# A nanobody against a charged face of a PepSY protein

Acidic and basic side chains lay close together on the strands of this site, with only a few nonpolar groups among them. A binder had to cover that surface while replacing the water its charges would lose, and a charge suited to one neighbour could repel the next.

The target was a *Saccharophagus degradans* protein annotated as propeptide, PepSY and peptidase M4, and the binder was a nanobody. All structures and binding outcomes here were computed, not measured.

Target: MKTLTLLVSMGALCISLQTMAENHKVGATLNKKQALPISEIPANVLAAIKPLAPDLAIAQAEKEWKHGNVYIDVEGTLPNGQEIEFDLLQTGNTWQVVEVQRDLMWEATPQNVRDALVADSPKFKAKRIIESVQHGQNITVYEFYSVDADGKESRKEVKVEAGKAEVLQKEWQH

Starting nanobody: QVQLVESGGGLVQAGGSLRLSCAASGSIYGAVLIGWYRQAPGKQRELVAAIINDDELKYADSVKGRFTLSRDNAKNTVYLQMNSLKPEDTAVYYCNVYKRGSYWGQGTQVTVSS

Modelled complex:
């Protein structure tokens, strides 16, 4: 879900071509991601995922340090072929699922969400849709991705809270 | 995160061929765009060839019929076969994947001498 712009931390912020010749570090707290071999995923991370996706075929994992917190992100596929990601936050000695993200087809996207997007951006043609459930919260964010004929990227987000769909003016902070 | 590493660039005579490869560190399946851009000196970066939404092949008009985009999902690798190269194809070629974010390789130089 996060927009990986080309640059932050760089990295975390994007951009283009503001040259990186100066080698500046971003901010006081450095956010960092690191691939995590599947064999090194902690057992209690796997145990937290199991009730939500007992048949998950894990494809990859990452460890992430962000805003003073430690996360493990586990990505894989369900038996029906659907891609899904679980983001877990470390709390003391435990890991808690805080976000579940999966790909959706337009037809499987809730009607109120589709209606909100079409009303806000009637020419937007979604090529990829990600449902991001903020686990333990009553919020779901739907991310819509598109590219035009020249490869220009665009993105929209719709938040559902208490059954109400709202197109976001700023990217959802995860 | 997806990291992309290009290879296969070099110097070639006009009319020759090169095959560019882009190896990805993670899955590229399901990406909104997987493809190649190029940038010649003093020019803006332009789309050369892409797979959009896993099924639509798109080529710049200047390369249609000469370049072929393909991929090997088992190897997480994207290829650009470039035939009948012209001096105008001289540029740095970049691999790009747009999935949840936009990921770029470091670029590989292609130089076509007349």
């Amino acid at each position: 879900m996060k927009t990986l712009t080309l640059l932050v931390s760089m990295g975390a912020l994007c951009i283009s071509l503001q040259t990186m010749a100066e080698n500046h570090k971003v901010g006081a707290t450095l956010n960092k991601k690191q691939a995590l071999p599947i064999s090194e995923i902690p057992a209690n991370v796997l145990a937290a995922i199991k009730p939500l996706a007992p048949d998950l075929a894990i494809a990859q994992a990452e460890k992430e340090w962000k805003h003073g917190n430690v996360y493990i992100d586990v990505e894989g596929t369900l038996p029906n072929g659907q891609e899904i990601e679980f983001d877990l936050l470390q709390t003391g000695n435990t890991w808690q699922v805080v976000e579940v993200q999966r790909d959706l087809m337009w037809e499987a996207t809730p009607q109120n969400v589709r209606d909100a997007l079409v009303a806000d951006s009637p020419k937007f043609k979604a090529k990829r849709i990600i449902e991001s459930v903020q686990h333990g919260q009553n919020i779901t964010v739907y991310e819509f991705y598109s590219v035009d004929a020249d490869g220009k990227e665009s993105r929209k987000e719709v938040k559902v809270e208490a059954g109400k769909a709202e197109v976001l003016q700023k990217e959802w902070q995860h | 995160q997806v990291q992309l590493v290009e290879s296969g660039g070099g110097l070639v005579q006009a009319g020759g061929s090169l095959r560019l490869s882009c190896a990805a560190s993670g899955s590229i399946y399901g990406a909104v765009l997987i493809g190649w851009y190029r940038q010649a000196p003093g020019k803006q970066r332009e789309l050369v060839a892409a797979i959009i939404n896993d099924d639509e092949l798109k080529y710049a008009d200047s390369v249609k019929g000469r370049f072929t985009l393909s991929r090997d999902n088992a190897k997480n690798t994207v290829y650009l076969q470039m035939n009948s190269l012209k001096p105008e194809d001289t540029a740095v070629y970049y691999c790009n994947v747009y999935k949840r974010g936009s990921y770029w390789g470091q670029g590989t130089q292609v130089t076509v001498s007349s």

Numbering runs sequentially along each chain, without an antibody scheme. Mutations always refer to the binder.

## The binding loops over the target's strands

The first candidate was N53D+R100M. In CDR2, N53 had rested against target K127. In CDR3, R100 had formed a salt bridge with target E85, hydrogen-bonded to Q101 and touched I130, close to the like charge of R128. The pair yielded a binder predicted to grip far less firmly than the starting design, which remained the running best. No reliable pose emerged. Methionine lacks arginine's polar tip, but either mutation could have been responsible.

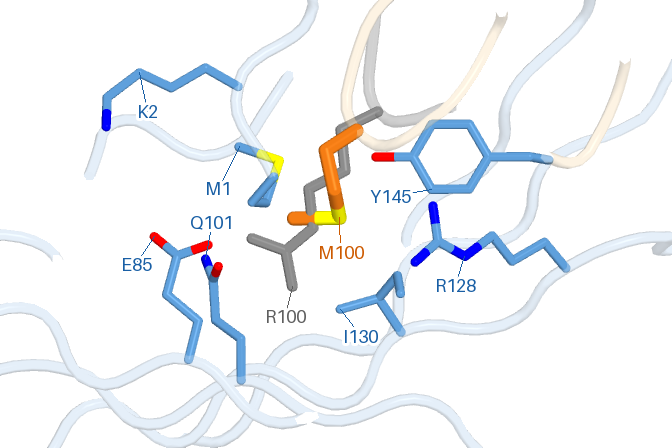
R100M overlaid on the earlier pose near target E85, Q101, R128 and I130, with the old side chain gray, the new orange and the target blue. Dashes in these pictures mark polar contacts in a single prediction; the text goes by what most predictions agree on, which may be fewer bonds.

K58N changed a CDR2 lysine that had leaned on target loop residue A149. In its presence, predicted binding appeared enhanced, and it became the running best. N58 hydrogen-bonded to the backbone of A149, suggesting that a short amide suited this loop better than a long, charged chain.

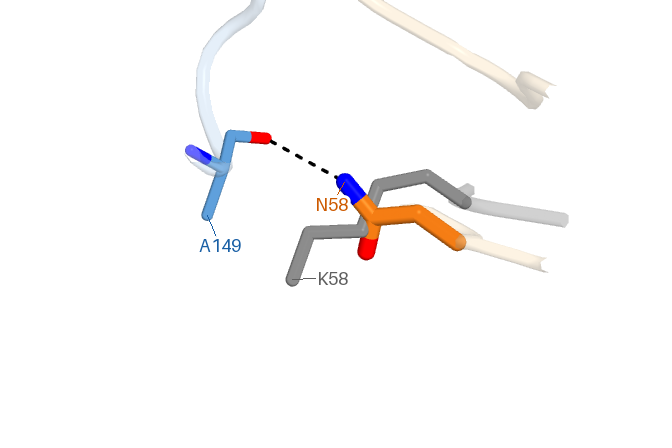
K58N beside target A149.

Next came I52T+Y98F. I52 in CDR2 had touched target K127 and V147, while Y98 in CDR3 lay against target Y145 and E153. Relative to the running best, the pair made the predicted interaction stronger, and both were kept. The pose shifted: T52 touched only K127, F98 added V147, and binder D54 paired with K127, although N58 lost its hydrogen bond. Dropping tyrosine's hydroxyl may have suited the nonpolar patch, but neither mutation was tested alone.

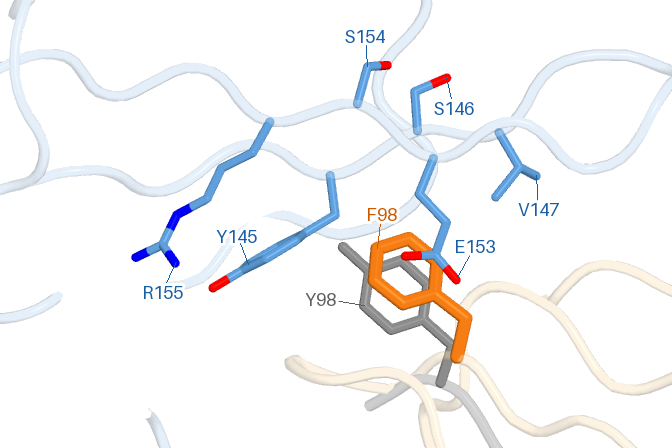
Y98F beside target Y145, V147 and E153.

S102F+Y103R altered CDR3, where S102 had hydrogen-bonded to target E153 and Y103 had no lasting contact. With these mutations, the modelled hold loosened greatly, and they were dropped. The complex could not be placed with confidence. Phenylalanine could not supply serine's hydrogen bond, though R103 may also have contributed.

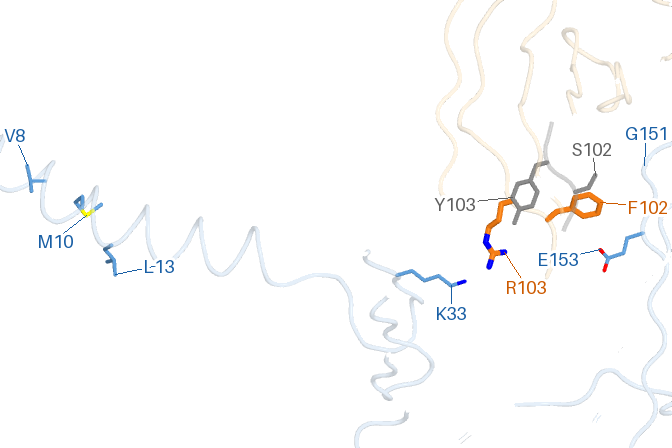
S102F+Y103R near target K33, G151 and E153.

L33D+K99V replaced L33 in CDR1, which had covered target V147, and K99 in CDR3, which had rested on target R128. Predicted binding afterwards was much weaker, so the running best stood. There was no dependable pose to inspect. Burying a carboxylate against valine would plausibly be costly, but that could not be separated from shortening residue 99.

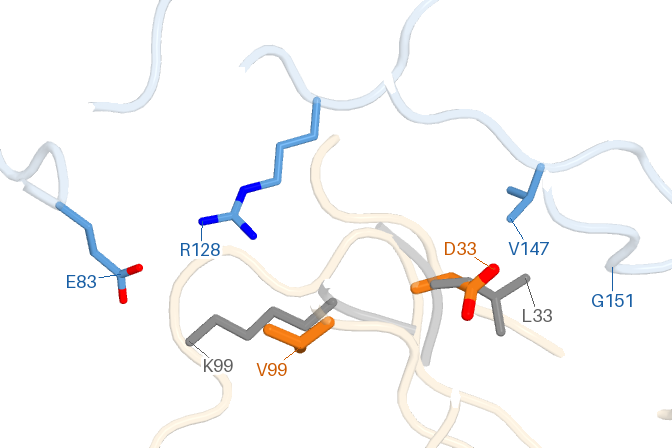
L33D+K99V overlaid on the earlier pose near target E83, R128, V147 and G151.

F98W+S102N changed the ring lying on target Y145, V147 and E153, along with the serine bonded to E153. When these were introduced, the prediction showed far looser binding, and both were discarded. The binder's position was again uncertain. Each replacement was larger than the original, so crowding at either position was a possible cause.

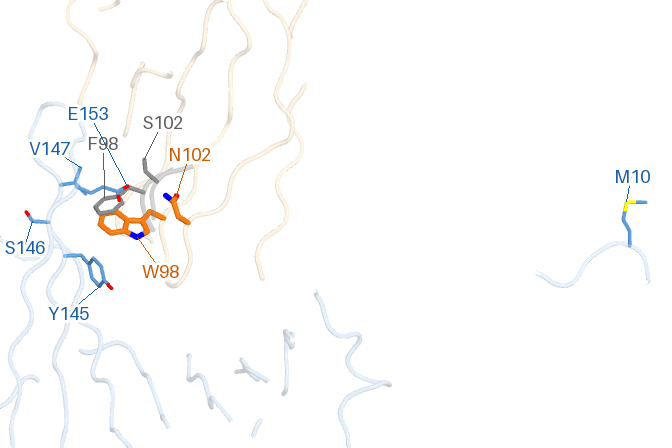
F98W+S102N near target Y145, V147 and E153.

## CDR1 and the surroundings of target R128

G30K added a side chain where only the binder's backbone had hydrogen-bonded to target R128. It yielded a binder predicted to grip more firmly, which became the running best. In a shifted pose, K30 formed salt bridges with target E83 and D103 and lay against R128, while binder Y29 gained a hydrogen bond to E83. Attraction to the acids apparently outweighed repulsion from the arginine.

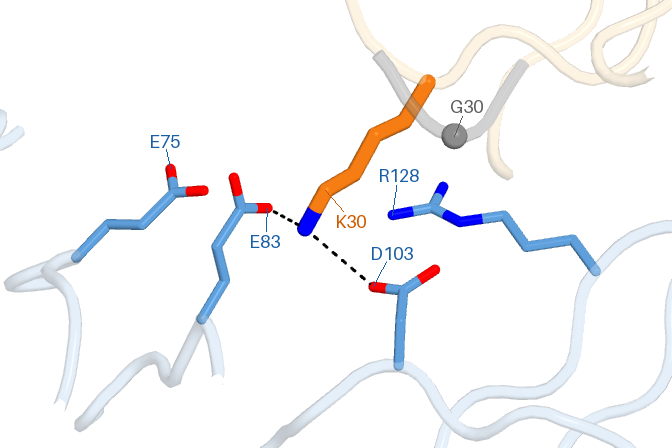
G30K among target E75, E83, D103 and R128.

K30D reversed the charge that had paired with target E83 and D103. In its presence, computed binding appeared diminished, and lysine stayed. D30 formed a salt bridge with target R128 but sat near the like charge of E83. The acidic cluster seemed to matter more here than the lone base.

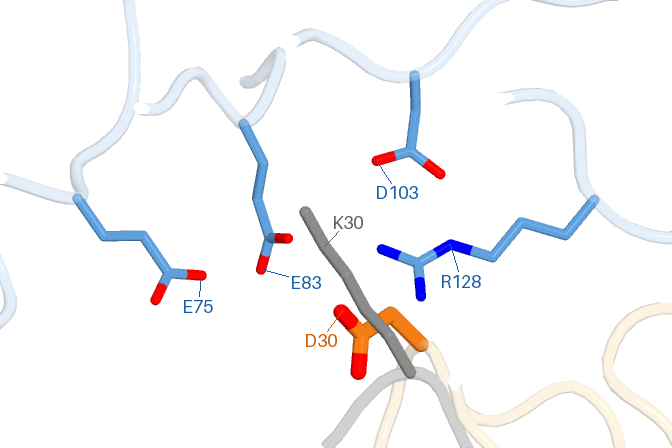
K30D among target E75, E83, D103 and R128.

K30Y put an aromatic ring in place of that same bridging lysine. Relative to the running best, it made the predicted interaction weaker and was set aside. Y30 lay against target E83, D103 and R128, but without salt bridges, and binder Y29 lost its hydrogen bond. Filling the space was probably no substitute for complementing its charge.

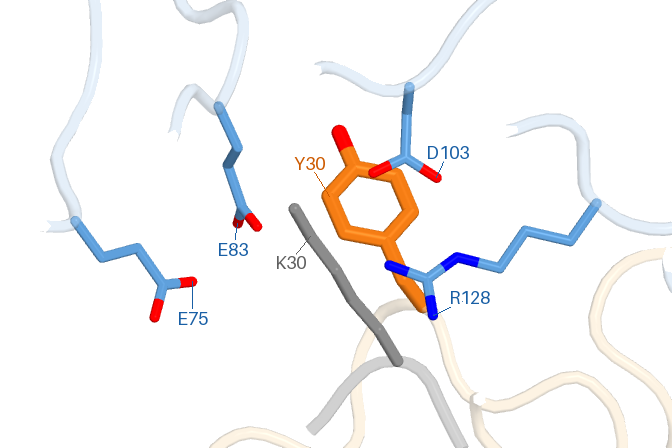
K30Y among target E75, E83, D103 and R128.

K30G+T52I restored the starting residues in place of the lysine bridging target E83 and D103 and the threonine touching target K127. With both reversions, the modelled hold loosened sharply, and neither was kept. G30 regained its backbone bond to R128, I52 touched target V147 instead of K127, and binder Y29 left E83. Losing the lysine likely explained some of the decline, while isoleucine's share remained unknown.

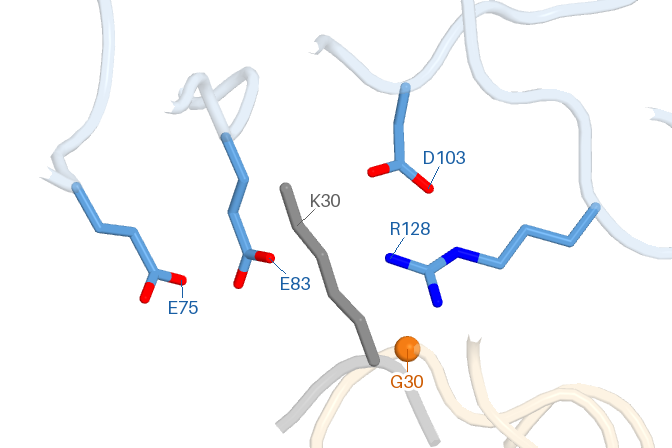
K30G among target E75, E83, D103 and R128.

Y29R+I34V changed Y29, which had touched and hydrogen-bonded to target E83, and I34, which had no regular target contact. Binding after these mutations was predicted to be stronger, and both entered the running best. R29 formed a salt bridge with E83, while V34 stayed out of contact. More positive charge beside the acids was a plausible benefit, although V34 could have acted through the nanobody's own packing.

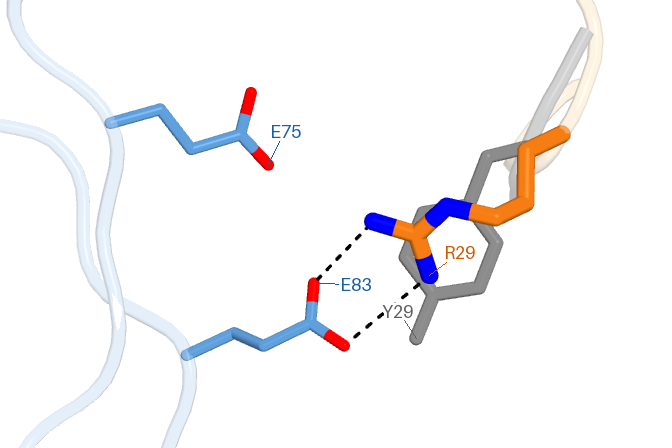
Y29R beside target E75 and E83.

## The loops around target K127, R128 and Y145

N53H replaced an asparagine that now lay against target K127 and hydrogen-bonded to its backbone. Introducing it gave looser predicted binding, so asparagine remained. H53 instead bonded to target D103 and touched R128. Binder V32 and T52 lost contact with K127, and F98 with target V147, suggesting that the new bond came at the expense of the surrounding fit.

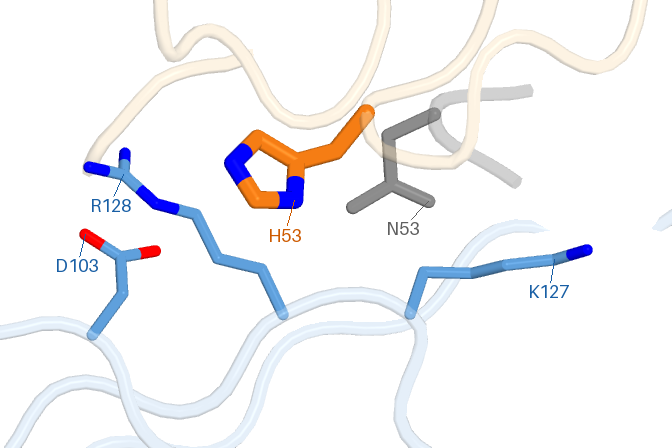
N53H near target D103, K127 and R128.

K30M exchanged the lysine, by now bridging target E75 as well as E83 and D103, for a neutral chain of similar length. It yielded a binder expected to grip less firmly, and it was dropped. M30 only grazed D103 and R128. As with tyrosine and aspartate, the missing positive charge was the likely reason.

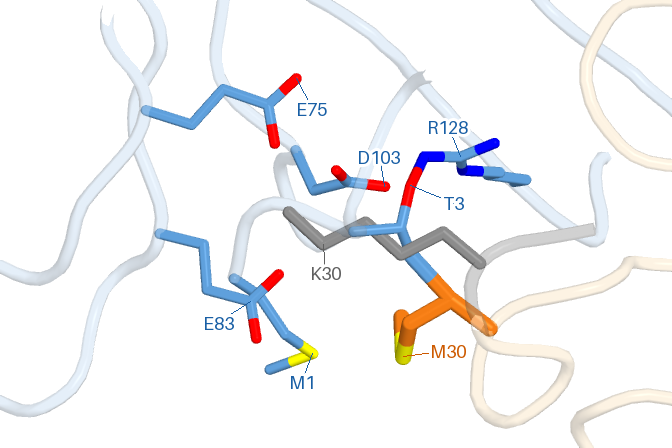
K30M among target E75, E83, D103 and R128.

K30R+V32I changed that acid-binding lysine together with V32, which had nestled against target K127, R128 and V147. In the presence of both, modelled binding appeared greatly diminished, and the running best was unchanged. Yet R30 kept the salt bridges, and I32 kept valine's contacts while adding target Y145. The contacts did not explain the decline, and neither mutation could be singled out.

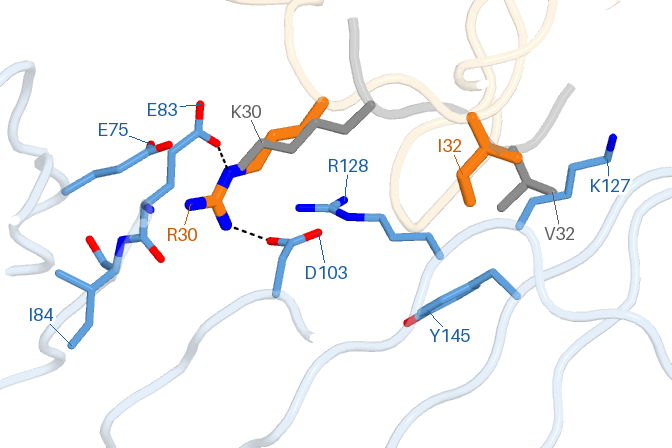
K30R+V32I near target E75, E83, D103, K127, R128 and Y145.

N53D+R100Q replaced the asparagine bonded to the backbone of target K127, and an arginine that bridged target E143, bonded to Q101 and lay on I130 and Y145. Relative to the running best, the pair made the predicted interaction much weaker and was not kept. D53 scarcely reached K127 or R128, and binder E56 lost its salt bridge to K127. Q100 retained arginine's partners, but held E143 through a neutral hydrogen bond. Either loss could have mattered, since N53D was never tried apart from a change to R100.

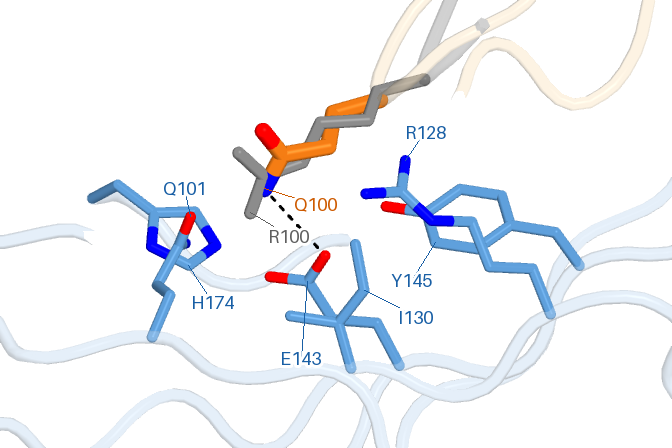
R100Q near target Q101, I130, E143 and Y145.

## What this target wants

The best design overall carried Y29R+G30K+I34V+I52T+K58N+Y98F. It had a confidently modelled interface and was predicted to bind far better than the starting nanobody.

Final nanobody: QVQLVESGGGLVQAGGSLRLSCAASGSIRKAVLVGWYRQAPGKQRELVAAITNDDELNYADSVKGRFTLSRDNAKNTVYLQMNSLKPEDTAVYYCNVFKRGSYWGQGTQVTVSS

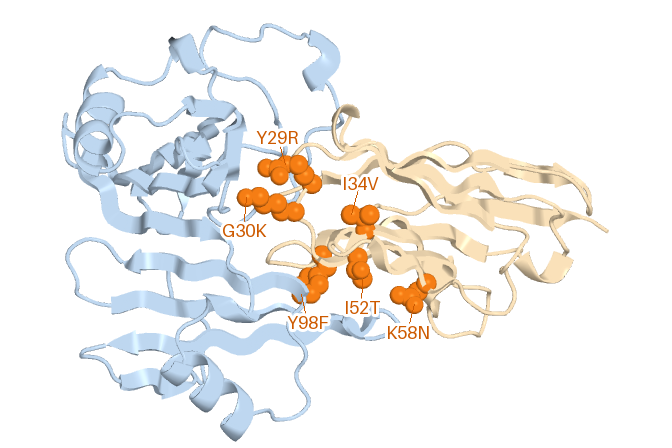
The final complex, with the target pale blue, the binder pale orange and side chains that differ from the start as orange spheres.

The predictions favored positive charge in CDR1 facing target E75, E83 and D103, most clearly lysine at binder position 30, with R29 alongside. Around target K127 they favored small polar T52 and N53, flanked by acidic D54 and E56. Binder V32, L33 and F98 gave nonpolar cover to target V147, while R100 reached target Q101 and E143 and S102 bonded to E153. At the target's loop, framework Y37 and L47 met G151 and D150. Asparagine was preferred to lysine at binder position 58, although its hydrogen bond did not persist.

The predictions argued against neutral or acidic residues at binder position 30 and histidine at 53. On the weaker evidence of paired mutations, they also discouraged charge at 33, loss of arginine at 100, and added bulk at 32, 98 or 102.